Researcher: The binder, a nanobody, covers a mixed surface of helices and loops on its target, where greasy side chains sit among acidic and basic ones. The target is a ParB/Sulfiredoxin domain-containing protein from Erysipelotrichaceae. Residues are numbered sequentially along each chain.
Target sequence: MINKKVHISKIHFTYVESEALIDSIAKRGVAIAVQVNMHDDYYECVDGNKRLTACKILSLQDKKFEMVPVMIMNDYSKAGSAFWGNTQNKH
Starting nanobody: QVQLQESGGGLVQAGGSLRLSCAASGRPISEYSMGWYRQAPGKERELVATILIKDIIFYADSVRGRFTIARDNAKNTVYLQMNSLNPEDTAVYYCNARRYPPSDYRVDRYWGQGTQVTVSS

Backbone model:
Amino acid sequence: MINKKVHISKIHFTYVESEALIDSIAKRGVAIAVQVNMHDDYYECVDGNKRLTACKILSLQDKKFEMVPVMIMNDYSKAGSAFWGNTQNKH
Amino acid sequence: QVQLQESGGGLVQAGGSLRLSCAASGRPISEYSMGWYRQAPGKERELVATILIKDIIFYADSVRGRFTIARDNAKNTVYLQMNSLNPEDTAVYYCNARRYPPSDYRVDRYWGQGTQVTVSS
Repeated sequence: MINKKVHISKIHFTYVESEALIDSIAKRGVAIAVQVNMHDDYYECVDGNKRLTACKILSLQDKKFEMVPVMIMNDYSKAGSAFWGNTQNKH
Repeated sequence: QVQLQESGGGLVQAGGSLRLSCAASGRPISEYSMGWYRQAPGKERELVATILIKDIIFYADSVRGRFTIARDNAKNTVYLQMNSLNPEDTAVYYCNARRYPPSDYRVDRYWGQGTQVTVSS
């Protein structure tokens, strides 16, 4: 599994609030990495809009939430990917 | 610690406009992310618009382009300008304030009592 953190300003996502998830992430952080597709200059959220929304809200008052754990779904070049191979490119 | 009072609701014909106000007391709204939510009969409460601290704004897709949220820190008041209203906008509208201080695990969250908006065709 790749433990990569990406600054939230680089991630395009849909704002979707979950009060319970905001409260949970405030106390414990993000437990499950957000799934993204990597593009040339940004990341696109595939799954995790509620987690990203929570991080965005919390980051306005606590900078530690600016860095979001992600799993890159379209890039097999990362070493140690649990889902696919670990090459630097799409296999 | 924060009290919120909504006003400006009422009956309006389709295509009309209303401006909702949310007057706050107790603490400055500049310290809070402010939001408007609505609940129609038989439906869950849904986000309409929010203005986060640092004035980052988000709208629900159903109201984008028709509604405008704004805050006036000097009057300690948040507004929702609602234009081109249709019957689907009929709901009780609630004001919300929330803050997530870094040194406090408790979320600081408050709700108003709501104001009814009714849009007739």
What holds the starting design in place?

Modeller: The rankings here, like the structures, come from computed predictions of the interface and not from measured binding, so whether any design binds is unknown. In the model, CDR3 supplies Y100, which lies against target I22, I57 and L58, and two arginines: R98 pairs with target E17, and R109 with target E19 and D23. From CDR2, L52 and I56 cover target L60, with L52 also reaching I57, while T50 and F58 rest on target Y15.

Researcher: Take a first mutant with three substitutions: F to W at position 58 in CDR2, and Y to N at position 100 and R to Y at position 109 in CDR3. How does it fare?

Modeller: It ranks far worse than the starting design, which remains the incumbent. The model no longer places the three new side chains reliably. Before, F58 sits on target Y15, Y100 fills the greasy patch and R109 pairs with E19 and D23. A likely reason is the loss of both an aromatic ring and a positive charge, though the three changes can't be separated.

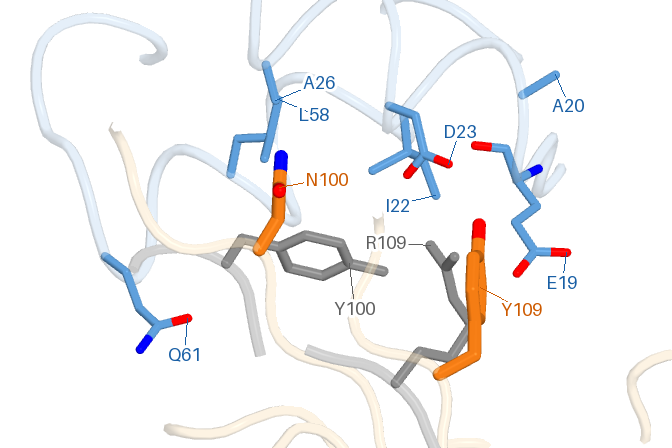
Y100N and R109Y laid onto the earlier design's pose, with the old side chains gray, the new ones orange and target residues such as E19, D23 and L58 blue. Here and below, any dashes link polar atoms that lie close in one sampled model; some don't hold up in repeat predictions, and the text doesn't count them.

Researcher: What about two CDR2 substitutions, L to I at position 52 and F to V at position 58?

Modeller: The modelled interface deteriorates greatly, and the incumbent stays. L52 normally packs against target I57 and L60, and F58 against target Y15; neither replacement gets a dependable position. Both stay greasy, so the problem may be shape and size, including the lost ring at 58. The pair doesn't show which matters more.

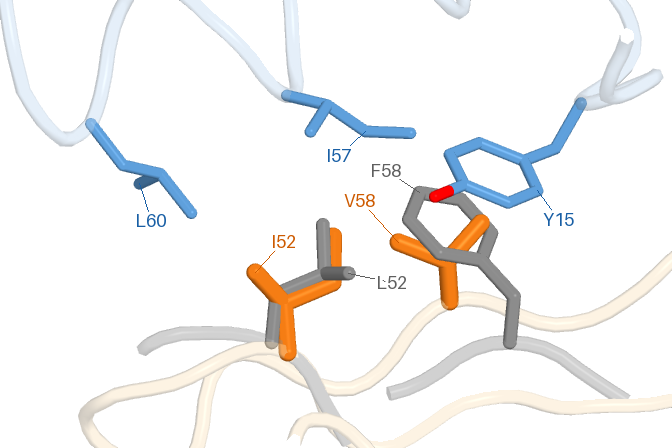
L52I and F58V beside target Y15, I57 and L60.

Researcher: Next, I to L at position 53 in CDR2, together with R to D at position 106 in CDR3?

Modeller: This mutant ranks better and becomes the incumbent. I53 touches only target Q61, whereas L53 covers both L60 and Q61. That added greasy contact probably helps. Position 106 has no steady target contact before or after, but its charge reverses, so a share of the gain could belong there.

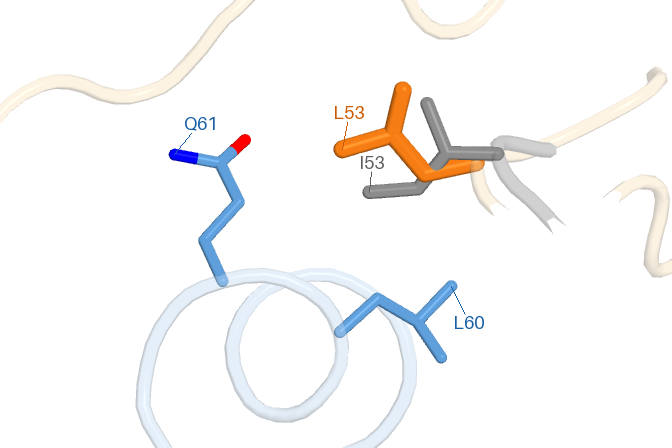
I53L beside target L60 and Q61.

Researcher: Now three changes in CDR2: T to V at position 50, L to G at position 52 and F to M at position 58.

Modeller: The calculation strongly disfavors it, so the incumbent is kept. G52 has almost no hold on target L60 and none on I57, and L53 loses its own packing on L60. V50 shifts from target Y15 to L60, M58 touches Y15 and K56, and Y100 picks up A26. Those gains don't compensate in the prediction, perhaps because glycine has no side chain to fill the space leucine leaves.

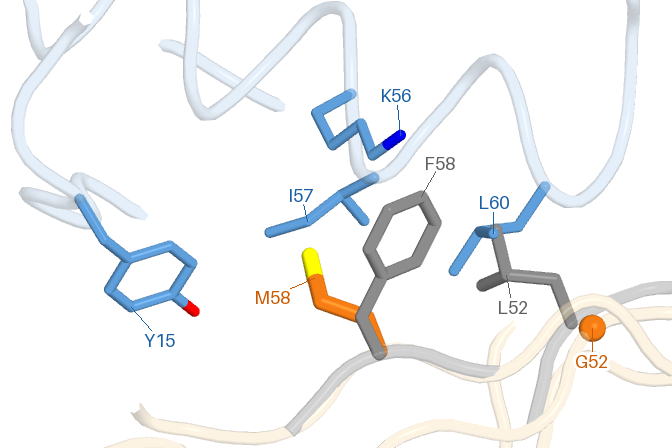
L52G and F58M, with the old binder laid onto the new pose, near target Y15, K56, I57 and L60.

Researcher: How about L to M at position 52 with R to Y at position 98, at the start of CDR3?

Modeller: It comes out far behind in the prediction, and nothing is carried forward. The incumbent has L52 on target I57 and L60, and R98 in a salt bridge with target E17. The mutant's contacts can't be read with any certainty. Tyrosine can't supply arginine's positive charge to E17, which may be the larger loss, but the two edits arrive together.

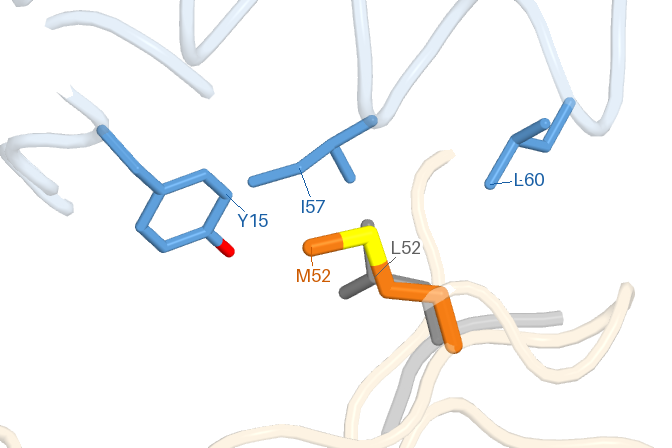
L52M laid onto the earlier design's pose, near target Y15, I57 and L60.

Researcher: And a CDR3 trio: Y to F at position 100, S to T at position 103 and R to T at position 109?

Modeller: This one is predicted to destabilize the complex severely; the incumbent holds. Y100 packs on target I22, I57 and L58 while its backbone hydrogen-bonds to Q61, S103 touches target K27, and R109 pairs with E19 and D23. None of these contacts can be traced with confidence in the mutant. Threonine has no charge to offer the two acids, a plausible cause, but F100 and T103 can't be cleared.

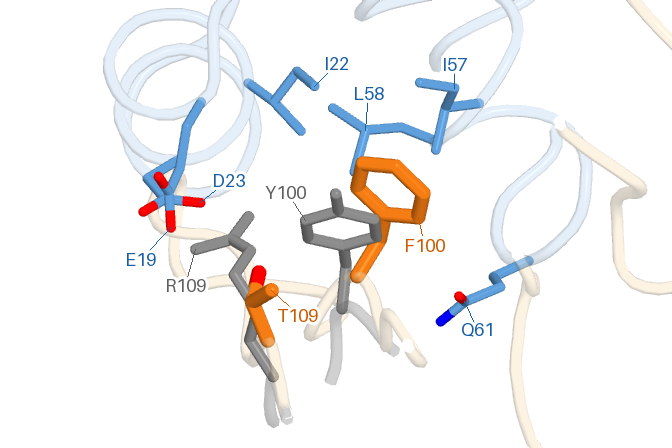
Y100F and R109T laid onto the earlier design's pose, near target E19, D23, I57 and L58.

Researcher: Consider a single substitution, R to L at position 98.

Modeller: It ranks far worse, and the incumbent stays. Here the cause lies with one residue: the salt bridge to target E17 disappears, and L98 only grazes I22 and I57. The neighbors shift too, with Y100 leaving I22 and I57 for A26, and V107 moving from D23 to I22. L52 gains Y15. A greasy side chain evidently can't replace the positive charge facing E17.

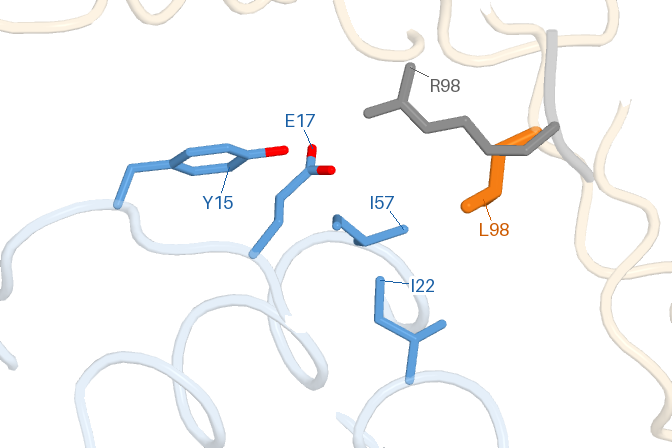
R98L near target Y15, E17, I22 and I57.

Researcher: Back in CDR2, what do L to Q at position 52, I to V at position 56 and F to L at position 58 do together?

Modeller: The modelled interface deteriorates badly, so the mutant is dropped. In the incumbent, L52 and I56 cover target L60, L52 also covers I57, and F58 lies on Y15. The replacements have no trustworthy placement. Polar glutamine suits a greasy contact poorly, and L58 lacks a ring; either could contribute.

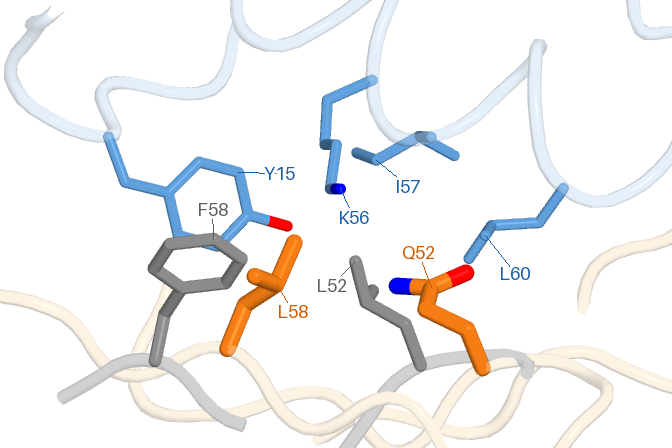
L52Q and F58L near target Y15, K56, I57 and L60.

Researcher: Another trio: I to V at position 29 in CDR1, F to Y at position 58 in CDR2 and Y to K at position 105 in CDR3?

Modeller: The calculation favors it, and it becomes the incumbent. The listed contacts don't say why. Y58 packs on target Y15 just as F58 does, and positions 29 and 105 have no steady target contact in either version. Y58 keeps the aromatic ring, but the improvement belongs to the set.

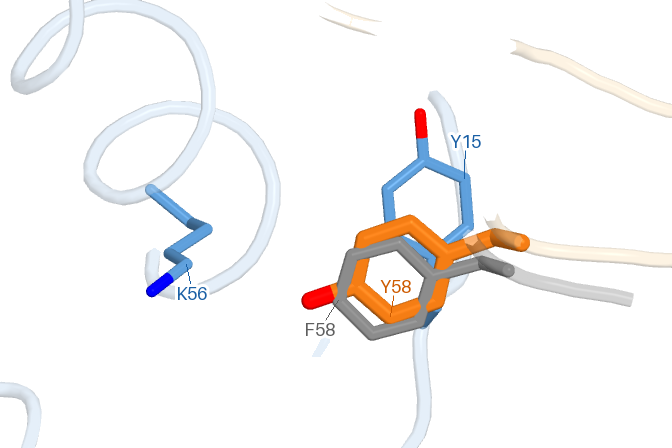
F58Y beside target Y15 and K56.

Researcher: What if only position 100 changes, Y to P?

Modeller: The mutant comes out far behind, leaving the incumbent in place. P100 still touches target L58 and Q61, but the packing on I22 and I57 is gone, as is the backbone hydrogen bond to Q61. Nearby, L52 loses I57 and I56 loses L60. Proline is smaller and has no aromatic ring, which probably leaves the greasy patch poorly filled.

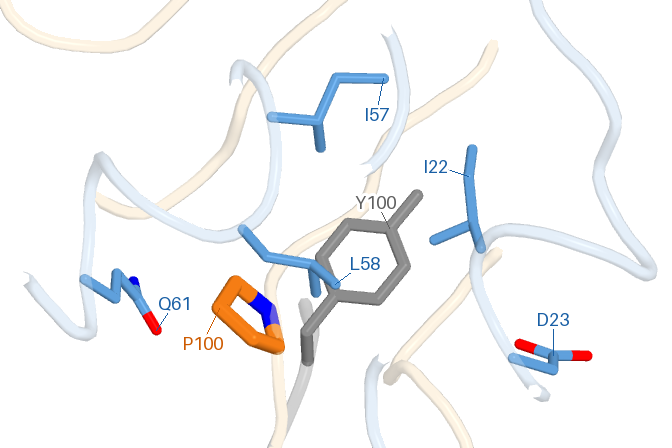
Y100P near target I22, D23, I57, L58 and Q61.

Researcher: Then T to L at position 50 and I to W at position 56, both in CDR2, with Y to N at position 100?

Modeller: It ranks far worse, and the incumbent remains. T50 rests on target Y15, I56 on K56 and L60, and Y100 on the I22, I57 and L58 patch; the mutant offers no reliable replacement for any of them. Small, polar asparagine is a poor match for that patch, though the two bulkier CDR2 residues may also do harm.

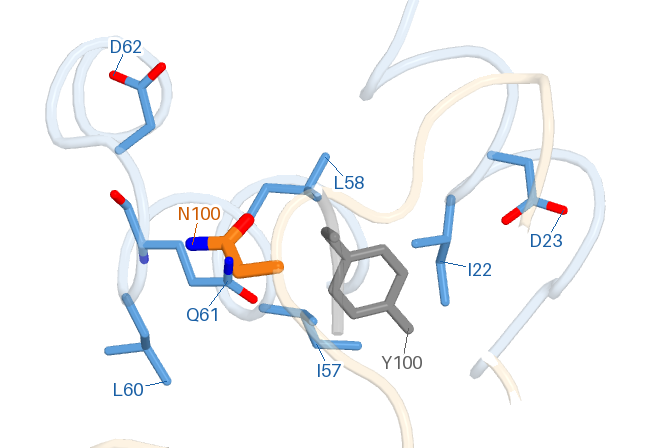
Y100N laid onto the earlier design's pose, near target I22, I57, L58 and Q61.

Researcher: Two tyrosines in CDR3 next: D to Y at position 106 and R to Y at position 109.

Modeller: This pair is predicted to destabilize the complex strongly, and it isn't kept. In the current incumbent D106 forms a salt bridge with target K27, and Y106 makes no steady contact. Y109 still packs on E19 but can't keep the salt bridges to E19 and D23. Lost charge pairing at both positions is the likely reason.

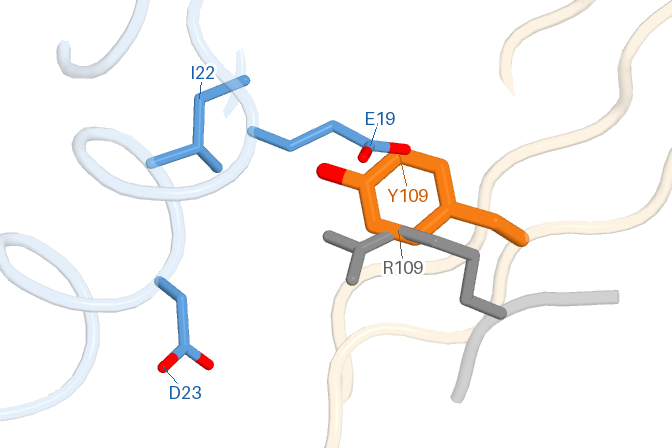
R109Y near target E19, I22 and D23.

Researcher: How does L to D at position 53 fare with Y to H at position 58 and V to R at position 107?

Modeller: It is strongly disfavored by the calculation; the incumbent stands. L53 packs on target L60 and Q61, Y58 on Y15 and V107 on D23, and the mutant's version of these contacts is too uncertain to read. A charged aspartate is a poor partner for greasy L60, which may explain part of the drop.

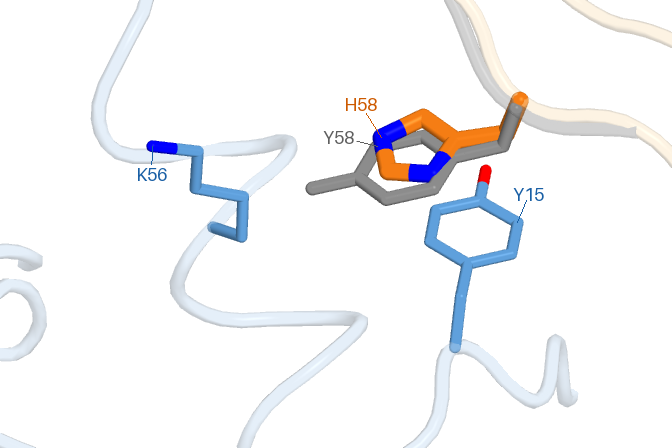
Y58H laid onto the earlier design's pose, beside target Y15 and K56.

Researcher: And a milder-looking CDR2 set, T to S at position 50, K to R at position 54 and Y to F at position 58?

Modeller: Even so, it ranks far worse and is set aside. T50 and Y58 both pack on target Y15, while K54 sits near target K63, a like charge that arginine would keep. The new side chains have no settled placement, so the contacts don't explain the size of the fall or single out one change.

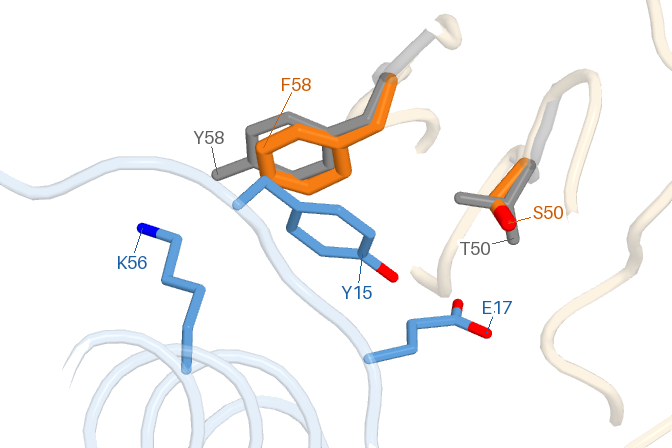
T50S and Y58F laid onto the earlier design's pose, near target Y15, E17 and K56.

Researcher: Now L to F at position 53, Y to N at position 58 and D to G at position 106.

Modeller: The modelled interface deteriorates greatly, and the incumbent is retained. F53 keeps both target L60 and Q61, and N58 still touches Y15. However, G106 loses the salt bridge with K27, and T50 comes away from Y15; P102 gains D62. The missing charge at 106 may matter, but the trio can't prove it.

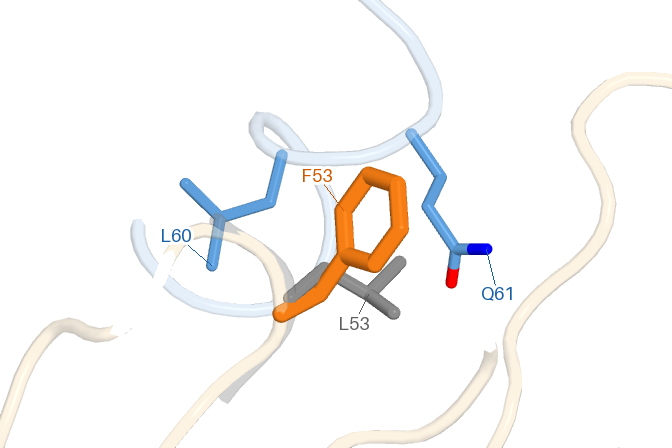
L53F beside target L60 and Q61.

Researcher: Does R to L at position 109, on its own, change the picture?

Modeller: It comes out far behind, so R109 stays. The incumbent's arginine packs on target E19 and pairs with both E19 and D23, and L109 has no dependable position. With no other edit to blame, the likely reason is that leucine can't answer two acidic residues.

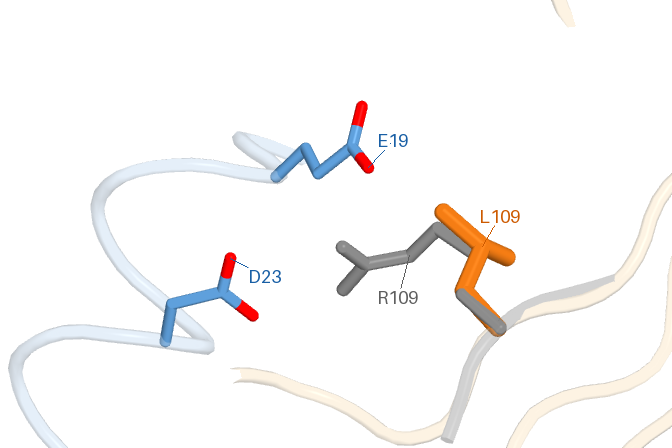
R109L laid onto the earlier design's pose, beside target E19 and D23.

Researcher: One more single substitution: P to N at position 101 in CDR3?

Modeller: It ranks better and becomes the incumbent. Neither P101 nor N101 has a steady target contact, so any effect is indirect. Next door, Y100 trades target I22 and I57 for A26 and D62, and R98 adds packing on I57. Those shifts accompany the gain but don't clearly explain it.

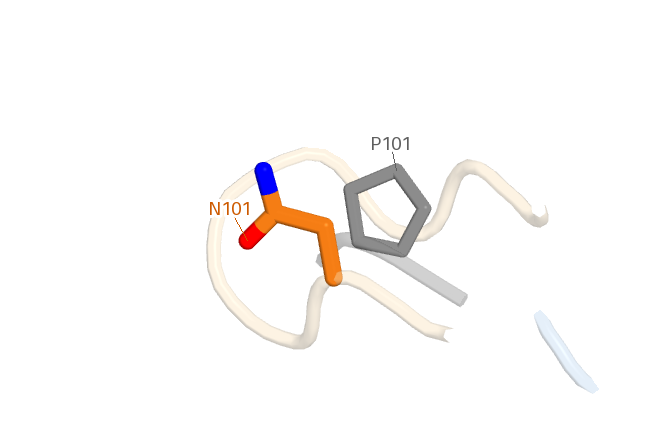
P101N in CDR3, with no target residue close enough to be drawn.

Researcher: Which design leads overall, then?

Modeller: The P101N mutant, which also carries I29V, I53L, F58Y, Y105K and R106D. It ranks far better than the starting design, with a confidently predicted interface.
Final nanobody: QVQLQESGGGLVQAGGSLRLSCAASGRPVSEYSMGWYRQAPGKERELVATILLKDIIYYADSVRGRFTIARDNAKNTVYLQMNSLNPEDTAVYYCNARRYNPSDKDVDRYWGQGTQVTVSS

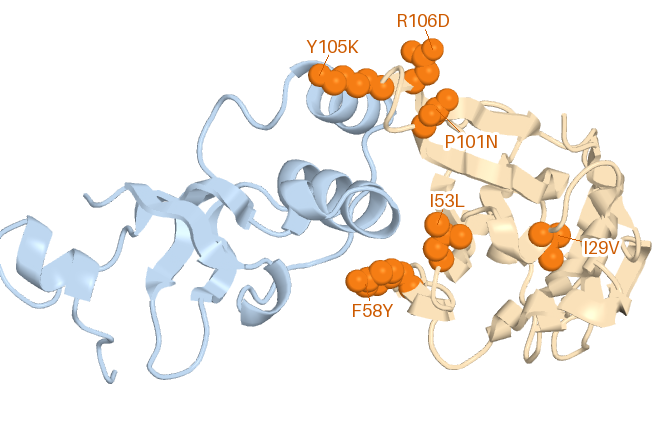
The whole final complex, with the target pale blue, the binder pale orange and the side chains that differ from the start shown as orange spheres.

Researcher: What does this target want from a binder?

Modeller: The predictions favor positive charge at binder positions 98 and 109, facing target E17 and the E19 and D23 pair. Leucine alone at either position is heavily penalized. They also favor tyrosine at 100 over the greasy patch around L58: proline alone fails there, and asparagine and phenylalanine fail only in company.

In CDR2, leucine at 52 and 53 and isoleucine at 56 suit target L60, while T50 and an aromatic residue at 58 suit Y15. Y58 is in the leading design, but F58 does worse when restored alongside other changes. The evidence in CDR2 is softer, because every substitution there is tested in a group. The same caution covers D106, whose negative charge meets target K27. N101 is favored on its own, without a direct contact to explain it.

The things to avoid are removing the arginines, shrinking Y100 and, more tentatively, putting polar or undersized residues against L60.